The target is a bacterial DUF3263 domain-containing protein.

Target sequence: MLATGAVGRDDRGVSLTERDRAILDFERSWWTLDVPKEGLINERFELSVTRYYQLLAELLESPDAFEYDPLVVRRLRRQRDRRRRARFEAPVREEDGRS

Starting minibinder: SEALEAFEELQELPDLVVNLAWKAFERFKAAGDKKGLKKLEKYAKKQKKKAKRLLKKVMEKSDDEAMKAIAKEIAELFIKVLDKLIAKIKQ

Predicted starting complex, target first:
């Protein structure tokens, strides 16, 4: 019980995985490497582009990711939110089903 | 604020520009498309000017030294990347 008294976190607030941090670091700096991003994703992570972006989307929900690199996470969340708005109309109403 | 908006725009420029530019370069180069390469060079120069304009706005409108230092680093690296692209187009 007392072992975590100083930290106070047992769950998802503990830490990011090494791959999680590598993904965020990559998002910060991939564009400095003079090659298309998709090839770098395959080489560095051994992931398909589709799987990489699925993992990134999950990572952006994490408070730990925001704590690790708030500038990158805030930028990526803004981009995500713009895509969601462009693809779906805002929740128009909750009550009127026939407009 | 104007400074925050310019800073956020500057941070997004590499995401919006760099991947498409390198993919276009590879495609135009492989096809021998000299007109496409010339258009790409003009595009890269335009994006450099945009980065400089955004940086200037951050430097003039912000009193946050960390924001200004980060903006300078991003703009300088972005311009360096585009200068490399332009140099490769001219090879």
């Amino acid at each position: 019980m007392l072992a975590t008294g100083a930290v106070g976190r047992d769950d998802r607030g503990v830490s990011l995985t090494e791959r999680d941090r590598a993904i965020l670091d990559f998002e910060r700096s991939w564009w400095t490497l003079d090659v298309p991003k998709e090839g770098l994703i395959n080489e560095r992570f051994e992931l398909s582009v589709t799987r990489y972006y699925q993992l990134l989307a999950e990572l952006l929900e994490s408070p730990d990711a925001f704590e690790y690199d708030p500038l990158v996470v805030r930028r990526l969340r803004r981009q995500r939110d713009r895509r969601r708005r462009a693809r779906f109309e805002a929740p128009v109403r909750e009550e009127d089903g026939r407009s | 604020s104007e400074a925050l908006e310019a800073f956020e725009e500057l941070q997004e420029l590499p995401d919006l520009v760099v991947n498409l530019a390198w993919k276009a370069f590879e495609r135009f180069k492989a096809a021998g498309d000299k007109k496409g390469l010339k258009k790409l060079e003009k595009y890269a120069k335009k994006q450099k000017k945009k980065a400089k304009r955004l940086l200037k706005k951050v430097m003039e409108k912000s009193d946050d030294e960390a924001m200004k230092a980060i903006a300078k680093e991003i703009a300088e690296l972005f311009i360096k990347v585009l200068d490399k692209l332009i140099a490769k187009i001219k090879q």

Every structure and every effect on binding described here comes from computation, not from experiment.

## V18->I + W22->H + V81->R

The binder's V18 rests against target W30 and W31, its W22 against the target loop D34, V35 and P36, and its V81 against target W31 and T32. Is binding impaired by V18->I + W22->H + V81->R?

Yes, it is predicted to be, so the starting design remains the parent sequence. I18 keeps both tryptophans, but H22 reaches only P36, and R81 trades its old partners for a salt bridge to D34. Reduced nonpolar contact may be responsible, though no single mutation can be blamed.

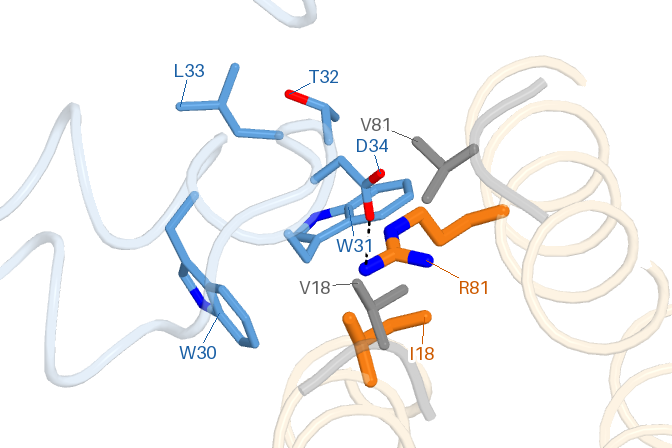
V81->R and V18->I near target W30, W31, T32 and D34, with old side chains gray, new ones orange and target residues blue. The close-ups each come from a single predicted structure, whose polar contacts are dashed; the text counts only contacts that most of the models share.

## E12->D

On binder helix 1, E12 lies against target R75 and forms salt bridges with R78 and R82. Is E12->D a neutral change as far as binding goes?

No, it is predicted to be beneficial, and it joins the parent sequence. D12 keeps the salt bridges and exchanges the R75 contact for a hydrogen bond to target Q79. The shorter acid probably fits this polar patch better.

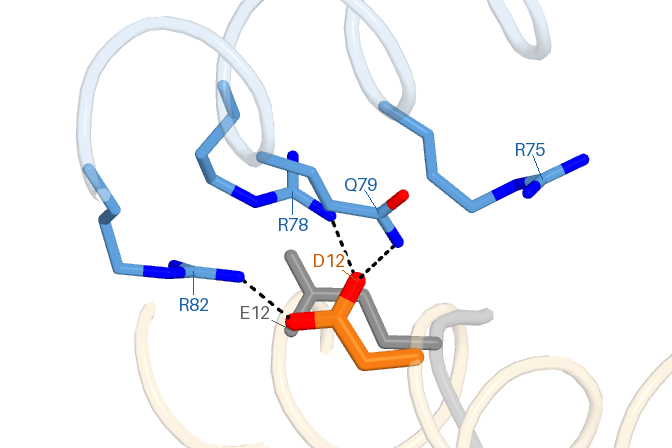
E12->D beside target R75, R78, Q79 and R82.

## Q11->E + W22->V + E26->L

Binder Q11 only grazes target L71, R75 and R78. Farther along helix 1, W22 now meets target D34 and P36, and E26 also meets P36. Would you expect Q11->E + W22->V + E26->L to loosen the binder's hold?

The modelled hold tightens, and all three mutations are kept. E11 lies against R75 and pairs with R78, V22 spans D34, V35 and P36, and L26 offers P36 a nonpolar neighbor. Both charge pairing and a closer fit to the loop may contribute.

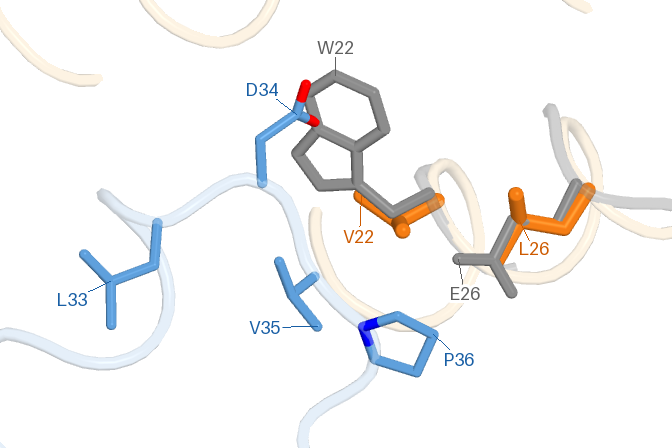
W22->V and E26->L along the target loop from L33 to P36.

## N19->I

Binder N19, on helix 1, touches target W30 and K37 and hydrogen bonds to E38 and the K37 backbone. Is binding impaired by N19->I?

Yes, predicted binding is severely impaired, and N19 stays. I19 retains only the W30 contact. Its side chain cannot form hydrogen bonds, which likely explains much of the loss.

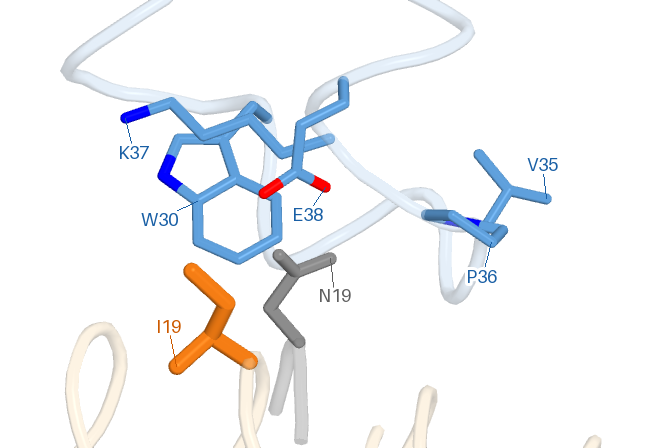
N19->I facing target W30, K37 and E38.

## V22->W + L26->E + M59->E

Binder V22 covers target D34, V35 and P36, and binder L26 touches P36, while M59 on helix 2 has no lasting target contact. Is V22->W + L26->E + M59->E neutral for binding?

No, it is computed to be detrimental and is dropped. W22 misses V35, E26 still meets P36, and E59 stays off the interface. Binder K88 also loses a salt bridge to target D34. This suggests that valine and leucine suit the loop better than the original pair, although M59->E could also matter.

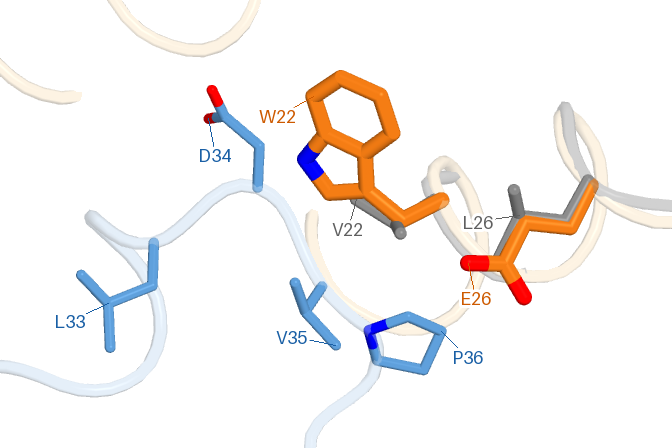
V22->W and L26->E beside target D34, V35 and P36.

## P14->R

P14, on binder helix 1, sits against target W31. Would you expect P14->R to loosen the hold on the target?

Yes, the predicted hold loosens greatly, so P14 is retained. The variant cannot be placed reliably on the target, leaving its contacts unknown. Proline's compact ring may provide a fit that a long, charged side chain cannot.

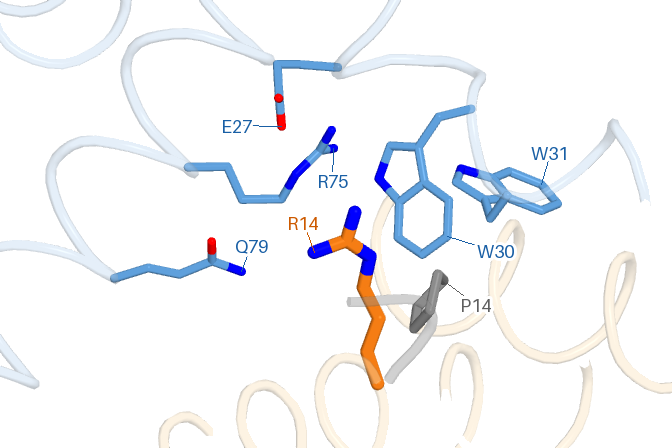
P14->R with target E27, W30, W31, R75 and Q79.

## L20->K + F28->E + L77->K

L20 and F28 on binder helix 1 make no consistent target contact, while L77 on helix 3 touches target W31. Is binding impaired by L20->K + F28->E + L77->K?

Not at all; it is predicted to be enhanced, and this variant becomes the parent sequence. K20 and E28 remain off the interface. K77 touches both W31 and target T32, and binder V81 shifts from W31 to target D34. Lysine's long, flexible chain plausibly helps, but the three mutations are not tested separately.

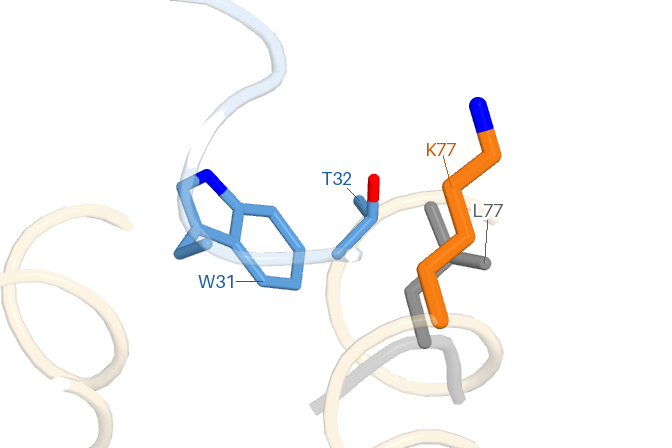
L77->K next to target W31 and T32.

## K77->W

Binder K77 now lies across target W31 and T32. Is K77->W a neutral change for binding?

No, it is predicted to be highly detrimental, and K77 stays. W77 touches W31 alone, while binder F78 loses W31 and binder V81 loses target D34. A new salt bridge between binder E11 and target R74 does not compensate. The bulky ring probably disturbs the neighboring packing.

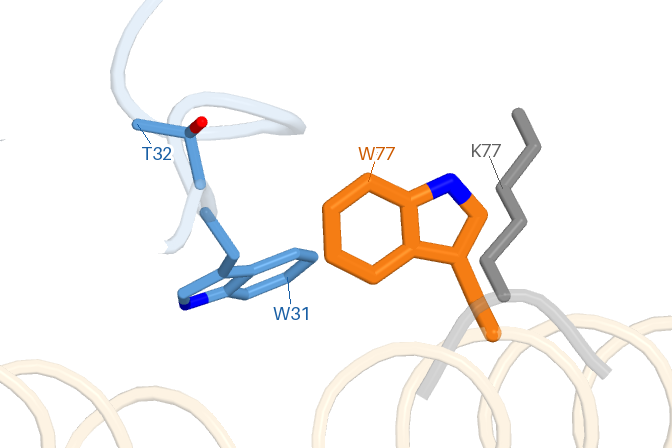
K77->W beside target W31 and T32.

## V18->L + N19->M + K77->Q

Binder V18 touches target W31, binder N19 engages target W30, K37 and E38, and binder K77 spans target W31 and T32. Would you expect V18->L + N19->M + K77->Q to loosen the binder's grip?

Yes, the computed grip is far looser, and none is kept. L18 and Q77 both meet W31, but Q77 misses T32. M19 touches W30 and K37 without hydrogen bonding. The missing bonds are a likely cause, given N19->I, though the other mutations may add to the damage.

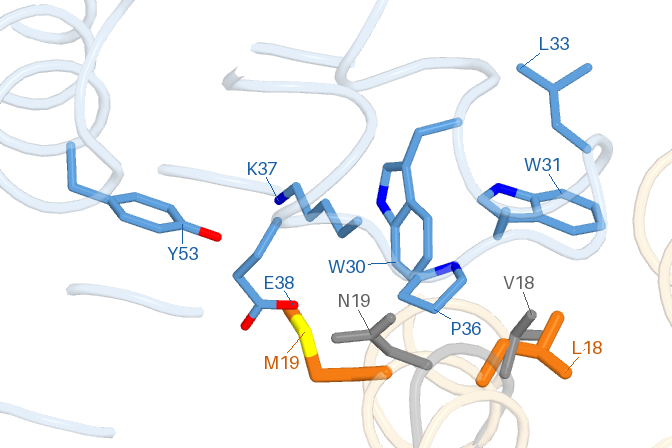
N19->M and V18->L near target W30, W31, K37 and E38.

## N19->A

Binder N19 rests on target W30 and K37 while hydrogen bonding to K37 and E38. Is binding impaired by trimming it with N19->A?

Yes, modelled binding is impaired, and the parent sequence stands. A19 reaches only W30, and added W30 contacts from binder D15 and V18 do not make up the difference. The loss is milder than with isoleucine, perhaps because alanine removes the hydrogen bonds without adding awkward bulk.

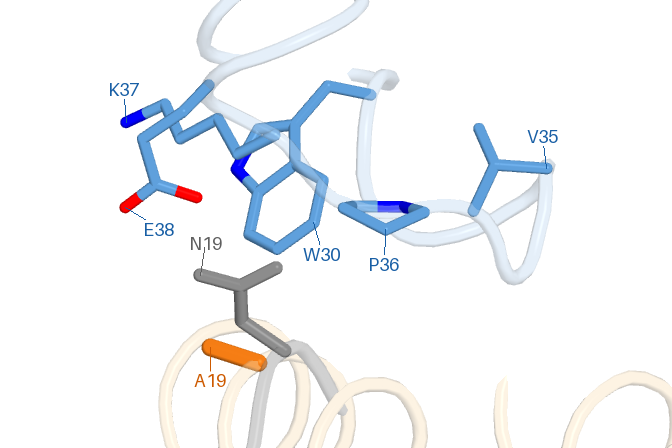
N19->A opposite target W30, K37 and E38.

## D15->E + V18->F + V22->F

On binder helix 1, D15 pairs with target R75 and hydrogen bonds to target Q79, V18 touches target W31, and V22 covers the target loop. Is D15->E + V18->F + V22->F neutral as far as binding goes?

No, it is predicted to be detrimental and is set aside. Both phenylalanines reach target W30 and W31, but binder N19 loses its hydrogen bonds. E15 keeps R75, loses Q79 and approaches the like-charged target E27. Extra aromatic contact apparently cannot repay these polar costs.

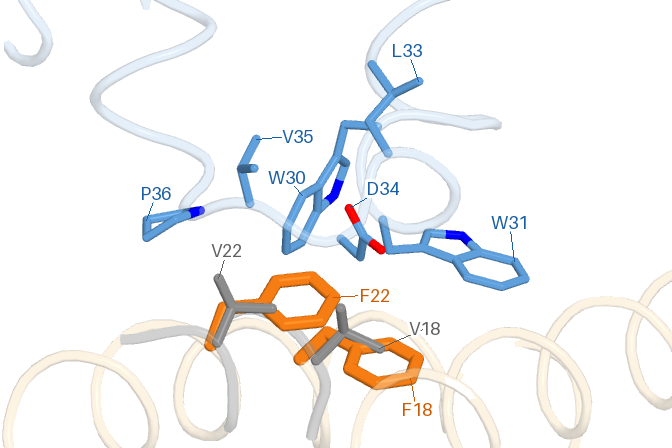
V22->F and V18->F with target W30, W31 and the loop from L33 to P36.

## N19->F + V22->W + K88->H

Binder N19 hydrogen bonds to target K37 and E38, binder V22 covers target D34 through P36, and K88 on helix 3 pairs with D34. Would you expect N19->F + V22->W + K88->H to loosen the hold?

Yes, the predicted hold loosens sharply, and the variant is discarded. F19 touches target W30, K37 and E38 without hydrogen bonds, W22 misses V35, and H88 has no stable partner. The lost polar links probably matter, but their shares cannot be separated.

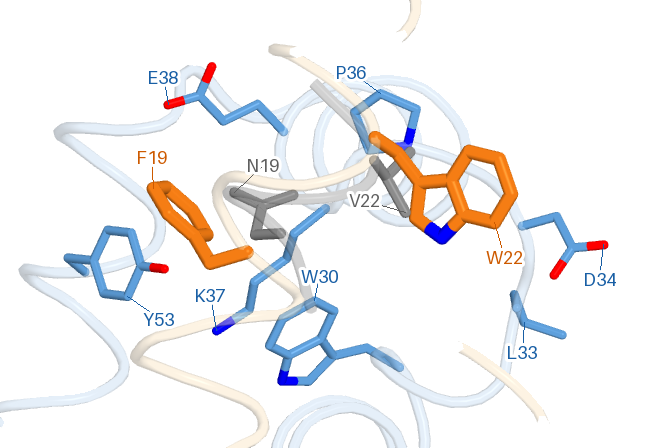
N19->F and V22->W near target W30, D34, P36, K37 and E38.

## P14->V

The ring of binder P14 leans on target W31. Is binding impaired by P14->V?

Yes, computed binding suffers greatly, so proline stays. V14 still touches W31, but binder F78 loses that tryptophan and binder V81 loses target D34. Since arginine also fares badly, proline's particular shape or backbone constraint may help position the surrounding interface.

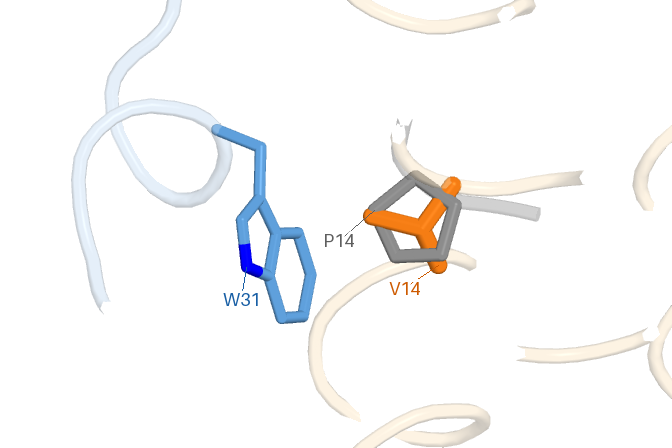
P14->V against target W31.

## E8->W

Early in binder helix 1, E8 lies against target R78 and forms a salt bridge with it. Is E8->W a neutral change for binding?

Yes, it is predicted to be roughly neutral, and the parent sequence keeps E8. W8 gives up the salt bridge but still touches R78. The charge may be dispensable because binder E11 and D12 also pair with that arginine.

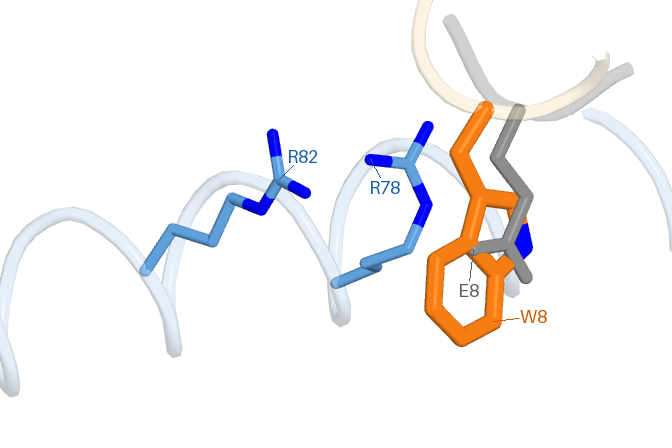
E8->W beside target R78 and R82.

## K77->H

On binder helix 3, K77 contacts target W31 and T32. Would you expect K77->H to loosen the binder's hold?

Yes, the modelled hold loosens, and lysine remains. H77 keeps W31 but misses T32, and binder V81 moves from target D34 back to W31. Tryptophan and glutamine miss T32 too, suggesting that lysine's reach is useful here.

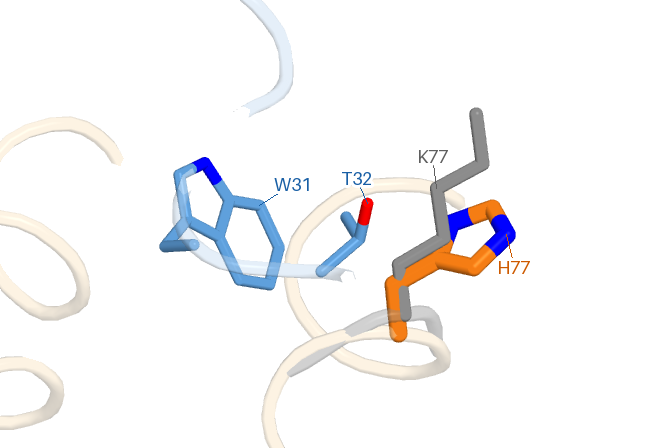
K77->H next to target W31 and T32.

## E11->P + I74->K + K88->E

Binder E11 touches target R75 and pairs with target R78. On helix 3, I74 only brushes target W31, and K88 pairs with target D34. Is binding impaired by E11->P + I74->K + K88->E?

Yes, it is predicted to be greatly impaired, and none is adopted. No dependable bound structure emerges, so contacts cannot explain the result. Proline might distort helix 1, K74 might bury a charge, and E88 might repel D34.

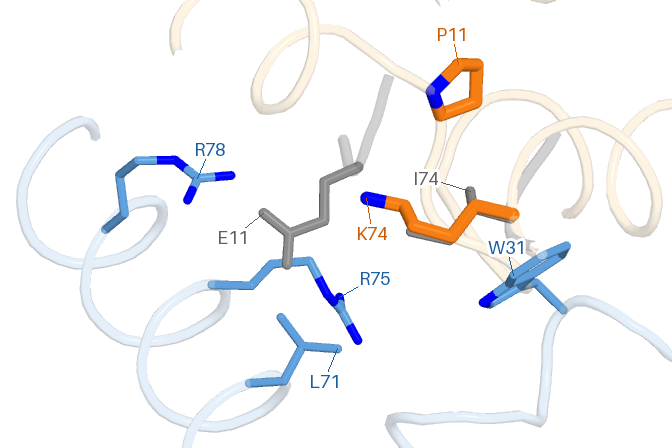
E11->P and I74->K, overlaid on the parent sequence's pose, with target W31, L71, R75 and R78.

## What this target wants

The best design carries Q11->E + E12->D + L20->K + W22->V + E26->L + F28->E + L77->K. It is predicted to bind far better than the starting design, with a confidently modelled interface.

Final sequence: SEALEAFEELEDLPDLVVNKAVKAFLREKAAGDKKGLKKLEKYAKKQKKKAKRLLKKVMEKSDDEAMKAIAKEIAEKFIKVLDKLIAKIKQ

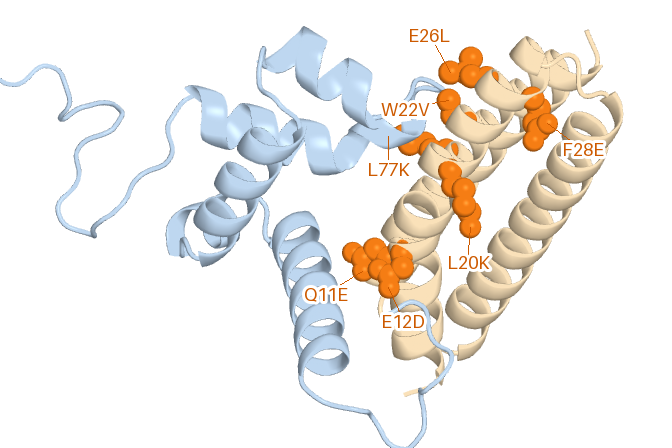
The final complex, with the target pale blue, the binder pale orange and the mutated side chains as orange spheres.

The predictions favor acids at binder positions 11, 12 and 15, facing target R75, R78 and R82. Aspartate is preferred to glutamate at 12, while position 8 tolerates tryptophan. Around target W31, they favor binder P14 and K77, accompanied by V18 and F78. Along the target loop, the favored binder combines nonpolar V22 and L26 with K88 opposite target D34. Binder position 19 calls for asparagine, which hydrogen bonds to target E38 and the K37 backbone.

The predictions argue against replacing binder P14, making position 19 nonpolar, or putting tryptophan or histidine at 77. Large aromatics at 18 and 22 also look unfavorable, as does proline at 11 combined with lysine at 74 and an acid at 88, though this evidence comes only from variants with several mutations.